# Nanobody replacements against a bacterial PIN domain-containing protein

The starting design is a nanobody that sits across the strands at both ends of its target's chain and the loops beside them. The target is a bacterial PIN domain-containing protein. All structures and binding effects here are computed, not measured.

Target: MNLLLDTHALIWAANEPEKLPSAVRSAIEDPDNHIWISAVSAIEVAIKFRIGKLEGADELAKRFETVIAGFGFDQLPISVAHASLAGLLPFDHRDPFDRILIAQSQIEQYALVSNEKLFDQLGVIRFW

Starting design: EVQLVESGGGLVQAGESLRLSCAASGSVFGLGLAGWYRQPPGKQREGVAAIDSDGSTIYAESVKGRFAISKANAKNTVYLQMNSLRPEDTAVYYCKVLYRVAGYWGQGTQVTVSS

A model of the two together, with the target as the first chain:
């Protein structure tokens, strides 16, 4: 299964894995699953670190690519197609980071790992 | 335009099995990522299982080992085999399918499990 983590799921997986539901943690640890990390999570983590709102995940912010590679997670770049669809999504959801994750989930056909139940109203398959 | 039709719901006794079907109609050329959700009485809708284009599956903890999601791409149909049903599995079950850049919901099918 290809699984796209939202930024909060990534922070918990990297820093506080006990906060993940057991099914989610097991899915992330299963070697048959491919765990994808969006470039949008890199910018969100970096911003939170710079403004002092990232507690306990300093290494993730400072060495994002190295940390996610160490967990065996794959990088998912943002394409023009991802960005274009994110801007056009017919939802009144204004967070551009979430809109990019939703668009990537739809285009790549990846299940979105997120505890945000509101995403069930959107065009994604959410796992939590 | 894609339309999803769920079928196979009904009233069963605890310990019995049901098989739900979700058939996609319209101009559909193979199913992408699909899943089943359920809405228990008075509760929010929750995810049950998902299957991708390669046939890989994930399950909610509450149904793991009892439910099996599968698909028949030639029929554009997703299935949910529900074994060892419990009264707590009583819900309206919805399929959701990602096709191209959109998600589509079925109308829902009622599953009622009596004790």
């Amino acid at each position: 299964m290809n699984l796209l983590l939202d930024t909060h799921a990534l922070i918990w997986a990297a820093n506080e894995p006990e906060k993940l539901p057991s099914a989610v943690r097991s899915a992330i640890e299963d070697p048959d699953n491919h765990i994808w990390i969006s470039a949008v999570s890199a910018i969100e983590v970096a911003i939170k670190f710079r403004i002092g709102k990232l507690e306990g995940a300093d290494e993730l912010a400072k060495r994002f690519e190295t940390v996610i590679a160490g967990f065996g997670f794959d990088q998912l770049p943002i394409s023009v197609a991802h960005a274009s669809l994110a801007g056009l999504l017919p939802f009144d959801h204004r967070d551009p980071f979430d809109r990019i994750l939703i668009a990537q989930s739809q285009i790549e056909q990846y299940a979105l790992v997120s505890n945000e139940k509101l995403f069930d109203q959107l065009g994604v398959i959410r796992f939590w | 335009e894609v339309q999803l039709v769920e079928s196979g719901g009904g009233l069963v006794q605890a310990g019995e099995s049901l098989r739900l079907s979700c058939a996609a109609s319209g101009s559909v050329f193979g199913l992408g990522l699909a899943g089943w959700y359920r809405q228990p009485p008075g509760k929010q809708r929750e995810g049950v299982a998902a299957i991708d284009s390669d046939g890989s599956t994930i399950y909610a903890e509450s149904v793991k080992g009892r439910f099996a999601i599968s698909k028949a791409n030639a029929k554009n149909t997703v299935y949910l085999q529900m074994n060892s049903l419990r009264p707590e599995d009583t819900a309206v079950y919805y399929c959701k399918v990602l096709y191209r850049v959109a998600g589509y919901w079925g109308q829902g099918t009622q599953v009622t499990v009596s004790s």

Numbering is sequential along each chain, with no antibody scheme. The binder's CDR1 residue L33 rests against target M1, Q109, Y110, A111 and I125, while CDR2 gathers D52, S56 and I58 around target M1. CDR3 brings K96 and L98 to the target's D120–I125 stretch, and framework Y37 hydrogen-bonds to the backbone of target R126. This is the first working design.

## D52L+L98T

The way I read the prediction, D52L+L98T is a loss for binding. In the working design, D52 lies against target M1, and L98 against target G123, V124 and I125. Threonine offers less nonpolar surface, which may matter, but the variant has no reliable pose and neither replacement is isolated.

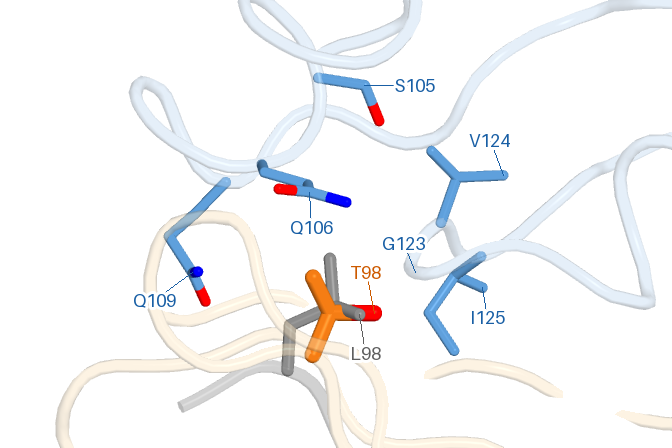
L98T laid onto the earlier pose, with the old side chain gray, the new one orange, and target residues including G123, V124 and I125 blue. Each close-up shows one of several predicted models, with close polar atoms joined by dashes; the text goes by what most predictions agree on, which may be fewer bonds.

## K96T

Should K96T be adopted, the target is expected to be held more weakly. Binder K96 hydrogen-bonds to the backbone of target D120, L122 and V124 and leans on I125. The variant cannot be placed confidently, but threonine is probably too short to reach those carbonyls, and it lacks lysine's positive charge.

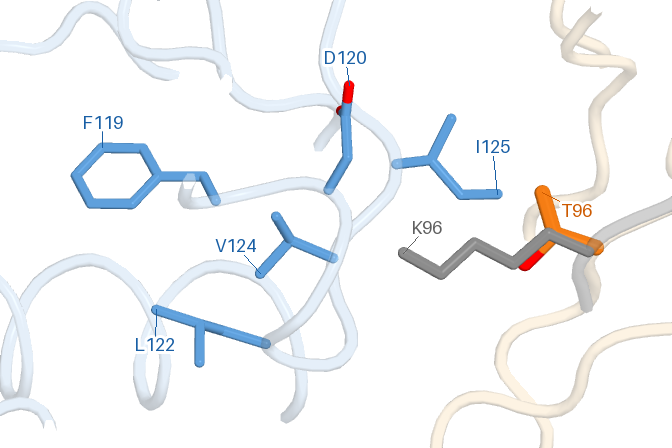
K96T beside target D120, L122, V124 and I125.

## G35D+D52F+I58F+Y59F

On this prediction, G35D+D52F+I58F+Y59F would make binding weaker. Binder G35, in CDR1, grazes target I125, while D52, I58 and Y59 together face target M1, L3 and F127. A charge beside nonpolar surface or crowding by new rings could be responsible; no dependable pose separates these possibilities.

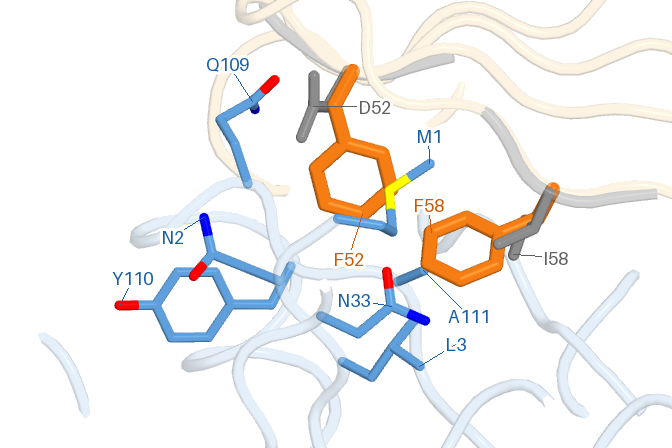
I58F and D52F laid onto the earlier pose, near target M1 and L3.

## S56W

If S56W is made, binding is predicted to be poorer. Binder S56 touches target M1 and hydrogen-bonds to its backbone. Tryptophan removes the hydroxyl and may be too bulky here, although its placement is uncertain.

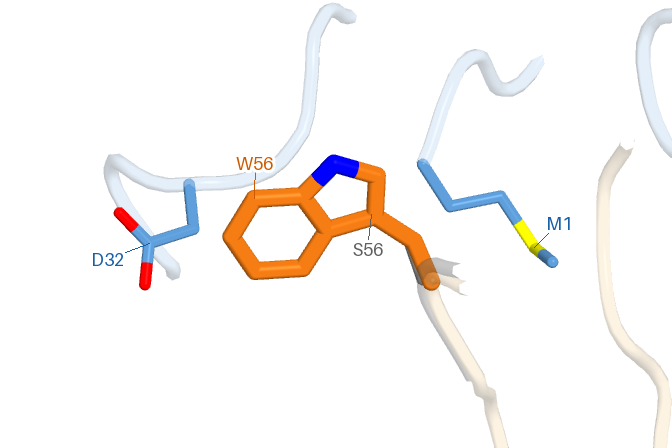
S56W with target M1 and D32.

## G103Q

I read G103Q as a predicted loss for binding. Binder G103, in CDR3, only brushes target G123, and the variant's pose is unresolved, so contacts explain little. The loop may need glycine's small size or backbone freedom.

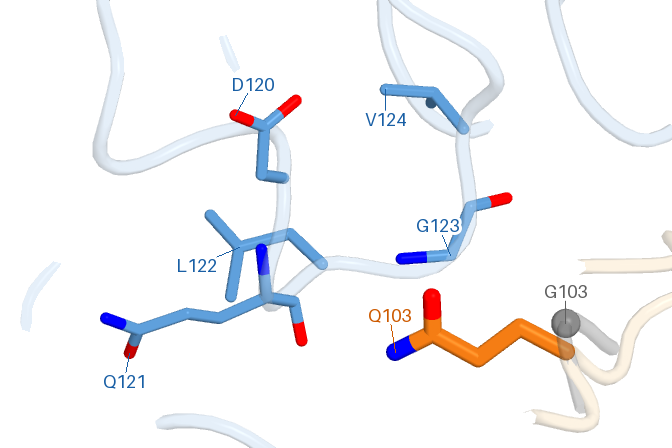
G103Q beside the target stretch from D120 to V124.

## L33H+A50T+I58F+A102V

With L33H+A50T+I58F+A102V adopted, the modelled hold on the target weakens. Binder L33 covers a largely nonpolar patch including target M1, A111 and I125, and CDR2's A50 sits at its edge. More polar side chains may suit it poorly, but I58 also changes, as does CDR3's A102, which has no steady contact. No trustworthy pose emerges, and the working design is still the starting sequence.

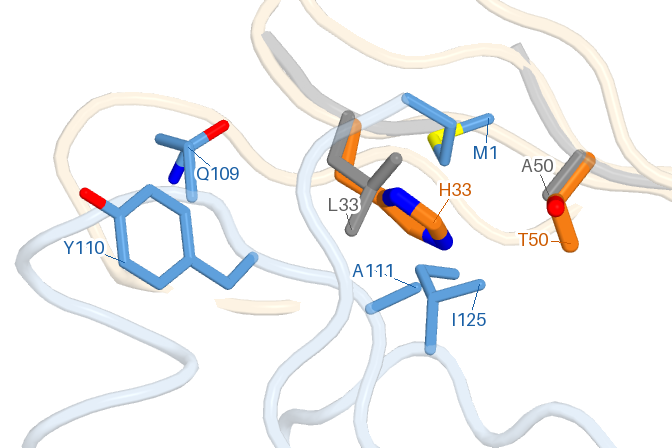
L33H and A50T laid onto the earlier pose, near target M1, A111 and I125.

## T57N+I58L

By this calculation, T57N+I58L would make binding stronger. Binder position 57 skims target M1 both before and after. L58 keeps isoleucine's contacts with target M1 and F127 but not L3, and binder S56 loses its hydrogen bond to target M1. These contacts do not explain the gain. Both replacements enter the working design.

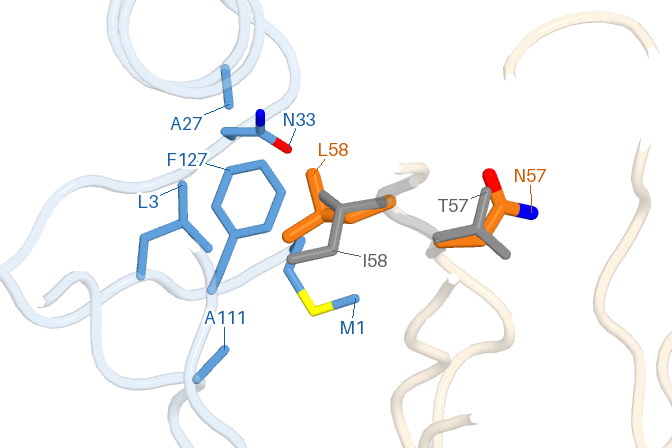
I58L and T57N with target M1, L3, A27 and F127.

## A50T+L58S+L98K+R100I

If A50T+L58S+L98K+R100I is made, predicted binding is far poorer. In the working design, L58 meets target M1 and F127, L98 meets target V124 and I125, and CDR3's R100 makes a backbone hydrogen bond to target Q109. The new contacts are uncertain, but trading both leucines for polar or charged residues plausibly undermines hydrophobic packing.

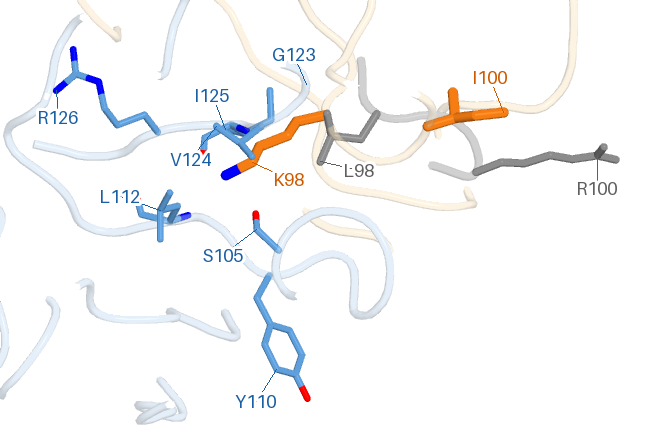
L98K and R100I laid onto the earlier pose, near target S105, V124 and I125.

## L33G+L98V

As I see the prediction, L33G+L98V is a large loss for binding. Glycine removes the binder side chain spanning target M1, A111 and I125, and valine shortens the one reaching target V124 and I125. Both may uncover I125, though there is no reliable pose to confirm it.

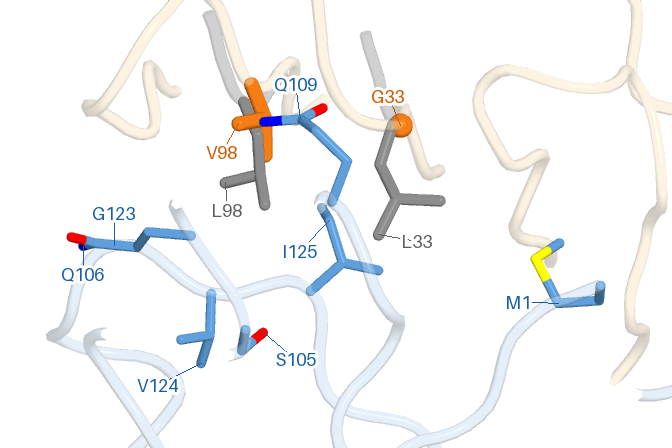
L98V and L33G laid onto the earlier pose, near target M1, Q109, V124 and I125.

## L58A

Should L58A be adopted, the target is predicted to be held far more weakly. This replacement isolates the binder leucine lying on target M1 and F127. The variant finds no settled pose; I infer that a methyl group is too small to cover this hydrophobic surface.

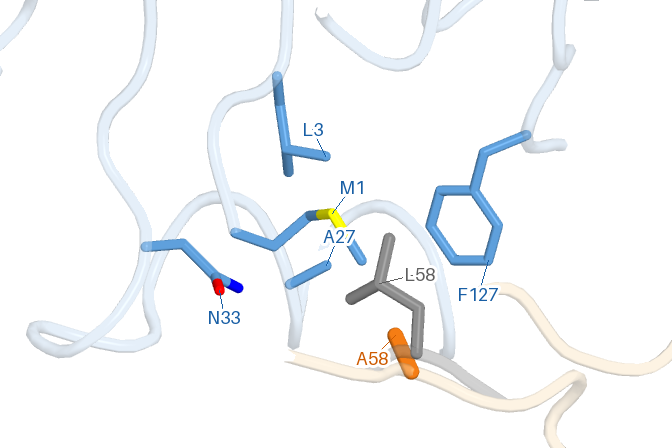
L58A laid onto the earlier pose, near target M1, L3 and F127.

## G35L+A50M+Y59F+K96L

On this prediction, G35L+A50M+Y59F+K96L would make binding much weaker. Binder G35, A50 and Y59 touch the target only lightly, whereas K96 donates hydrogen bonds that a leucine side chain cannot. The loss fits K96T, but with the pose uncertain, crowding at 35 or 50 may contribute.

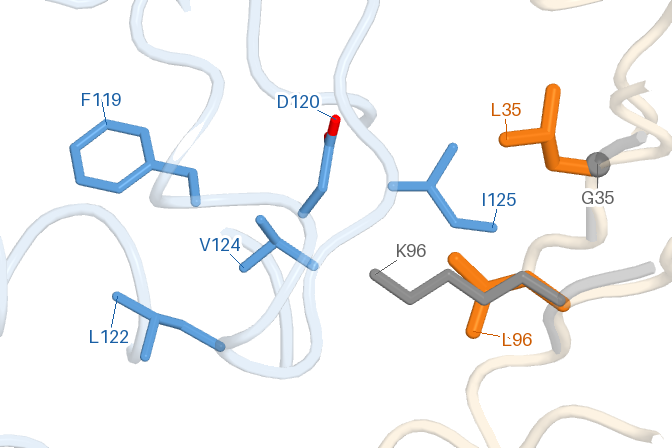
K96L and G35L with target D120, L122, V124 and I125.

## A34Q+G35R+D52Y+G103I

With A34Q+G35R+D52Y+G103I, binding is expected to be far poorer. The binder's A34 and G35 graze target I125, its D52 meets target M1, and its G103 brushes target G123. Every replacement adds bulk and could hold the surfaces apart, though the variant cannot be placed reliably.

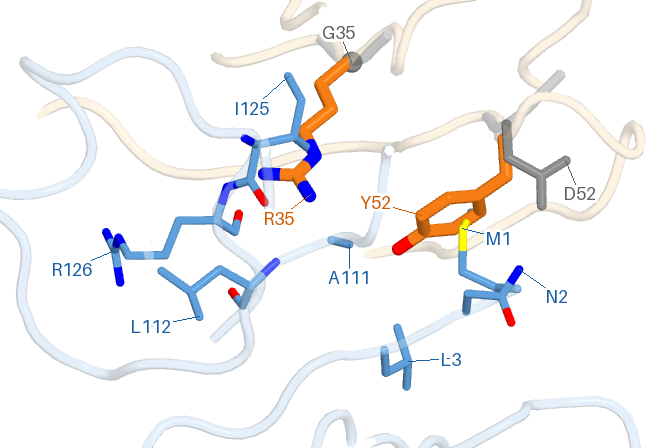
D52Y and G35R laid onto the earlier pose, near target M1, A111 and I125.

## I51L+N57Y+Y59L+G103R

To my eye, I51L+N57Y+Y59L+G103R is a large computed loss. The original CDR2 residues make only glancing contact with target M1, A23 or F127, and the new contacts are unknown. Losing binder G103 echoes G103Q, but its share is not isolated. The working design still carries only T57N+I58L.

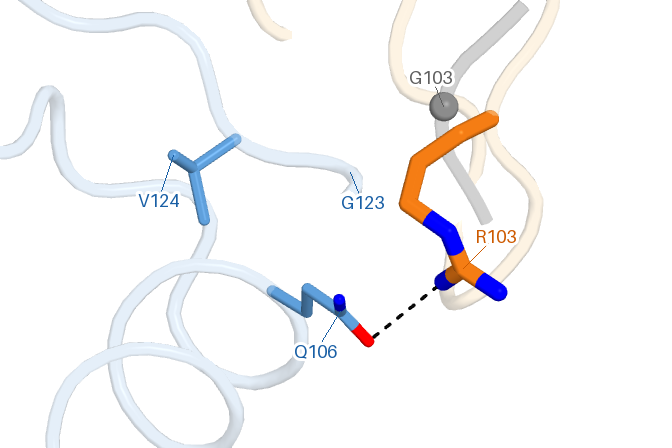
G103R with target Q106, G123 and V124.

## A50V

Should A50V be adopted, the target is predicted to be held far more tightly. Binder A50 hardly reaches target M1 and I125, whereas V50 presses against both and against F127. Binder L58 gains target L3 and A27, while binder L98 shifts from target V124 and I125 to Q106.

Valine seems to fill a small hydrophobic gap. Threonine is more polar and methionine longer, but both appear only in combinations, so their own effects are unknown. A50V joins the working design.

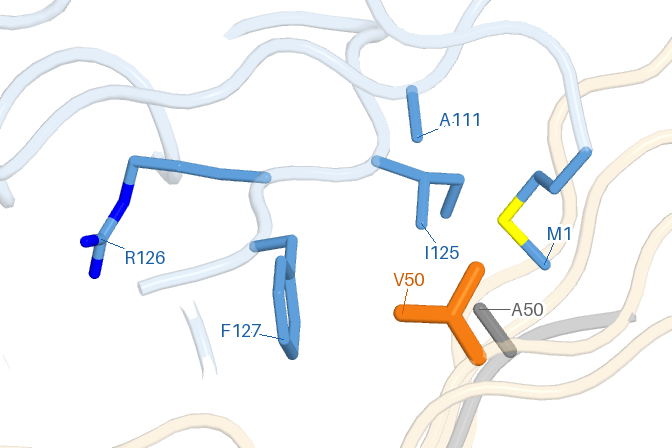
A50V with target M1, I125 and F127.

## G30S+L31T+S53P+R100N

On this prediction, G30S+L31T+S53P+R100N would make binding stronger. Binder positions 30 in CDR1 and 53 in CDR2 have no steady contact before or after. T31 now grazes target Q109, and N100 gives up arginine's light touch on target Q106 and Q109.

Binder L33, V50 and V101 lose target Y110, F127 and L85, respectively, so contacts do not account for the gain. Loop shape might, perhaps through stiffening by proline. All four replacements are kept.

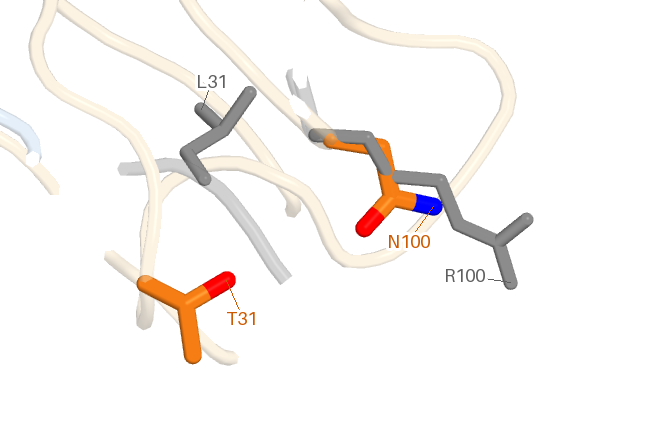
R100N and L31T, with no target residue close enough to draw.

## The resulting design

The best design overall is G30S+L31T+A50V+S53P+T57N+I58L+R100N. It has a confidently modelled interface and is predicted to bind far better than the start.

Final sequence: EVQLVESGGGLVQAGESLRLSCAASGSVFSTGLAGWYRQPPGKQREGVAVIDPDGSNLYAESVKGRFAISKANAKNTVYLQMNSLRPEDTAVYYCKVLYNVAGYWGQGTQVTVSS

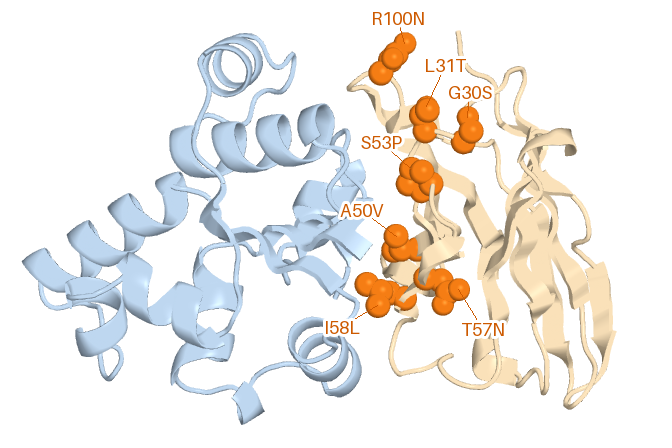
The final complex, with the target pale blue, the binder pale orange and side chains that differ from the start as orange spheres.

## What this target wants from a binder

The predictions favor aliphatic side chains on the target's hydrophobic strands: binder L33 on target A111 and I125, binder V50 on target M1 and I125, and binder L58 on target M1, L3 and F127, plus nearby A27. Single replacements support 50 and 58 most directly.

They also favor lysine at binder position 96, long enough to hydrogen-bond to the target backbone at D120, L122 and V124. In the final model, framework Y37 and E61 bond to the backbone of target R126 and A23, respectively, while binder L98 and V101 lie against target Q106.

The predictions disfavor shortening binder 58 or 96 and enlarging S56 or G103. Less certainly, because the evidence comes from combinations, they also argue against bulk or charge at binder G35, large hydrophobic residues at D52, and smaller or more polar replacements for L33 and L98.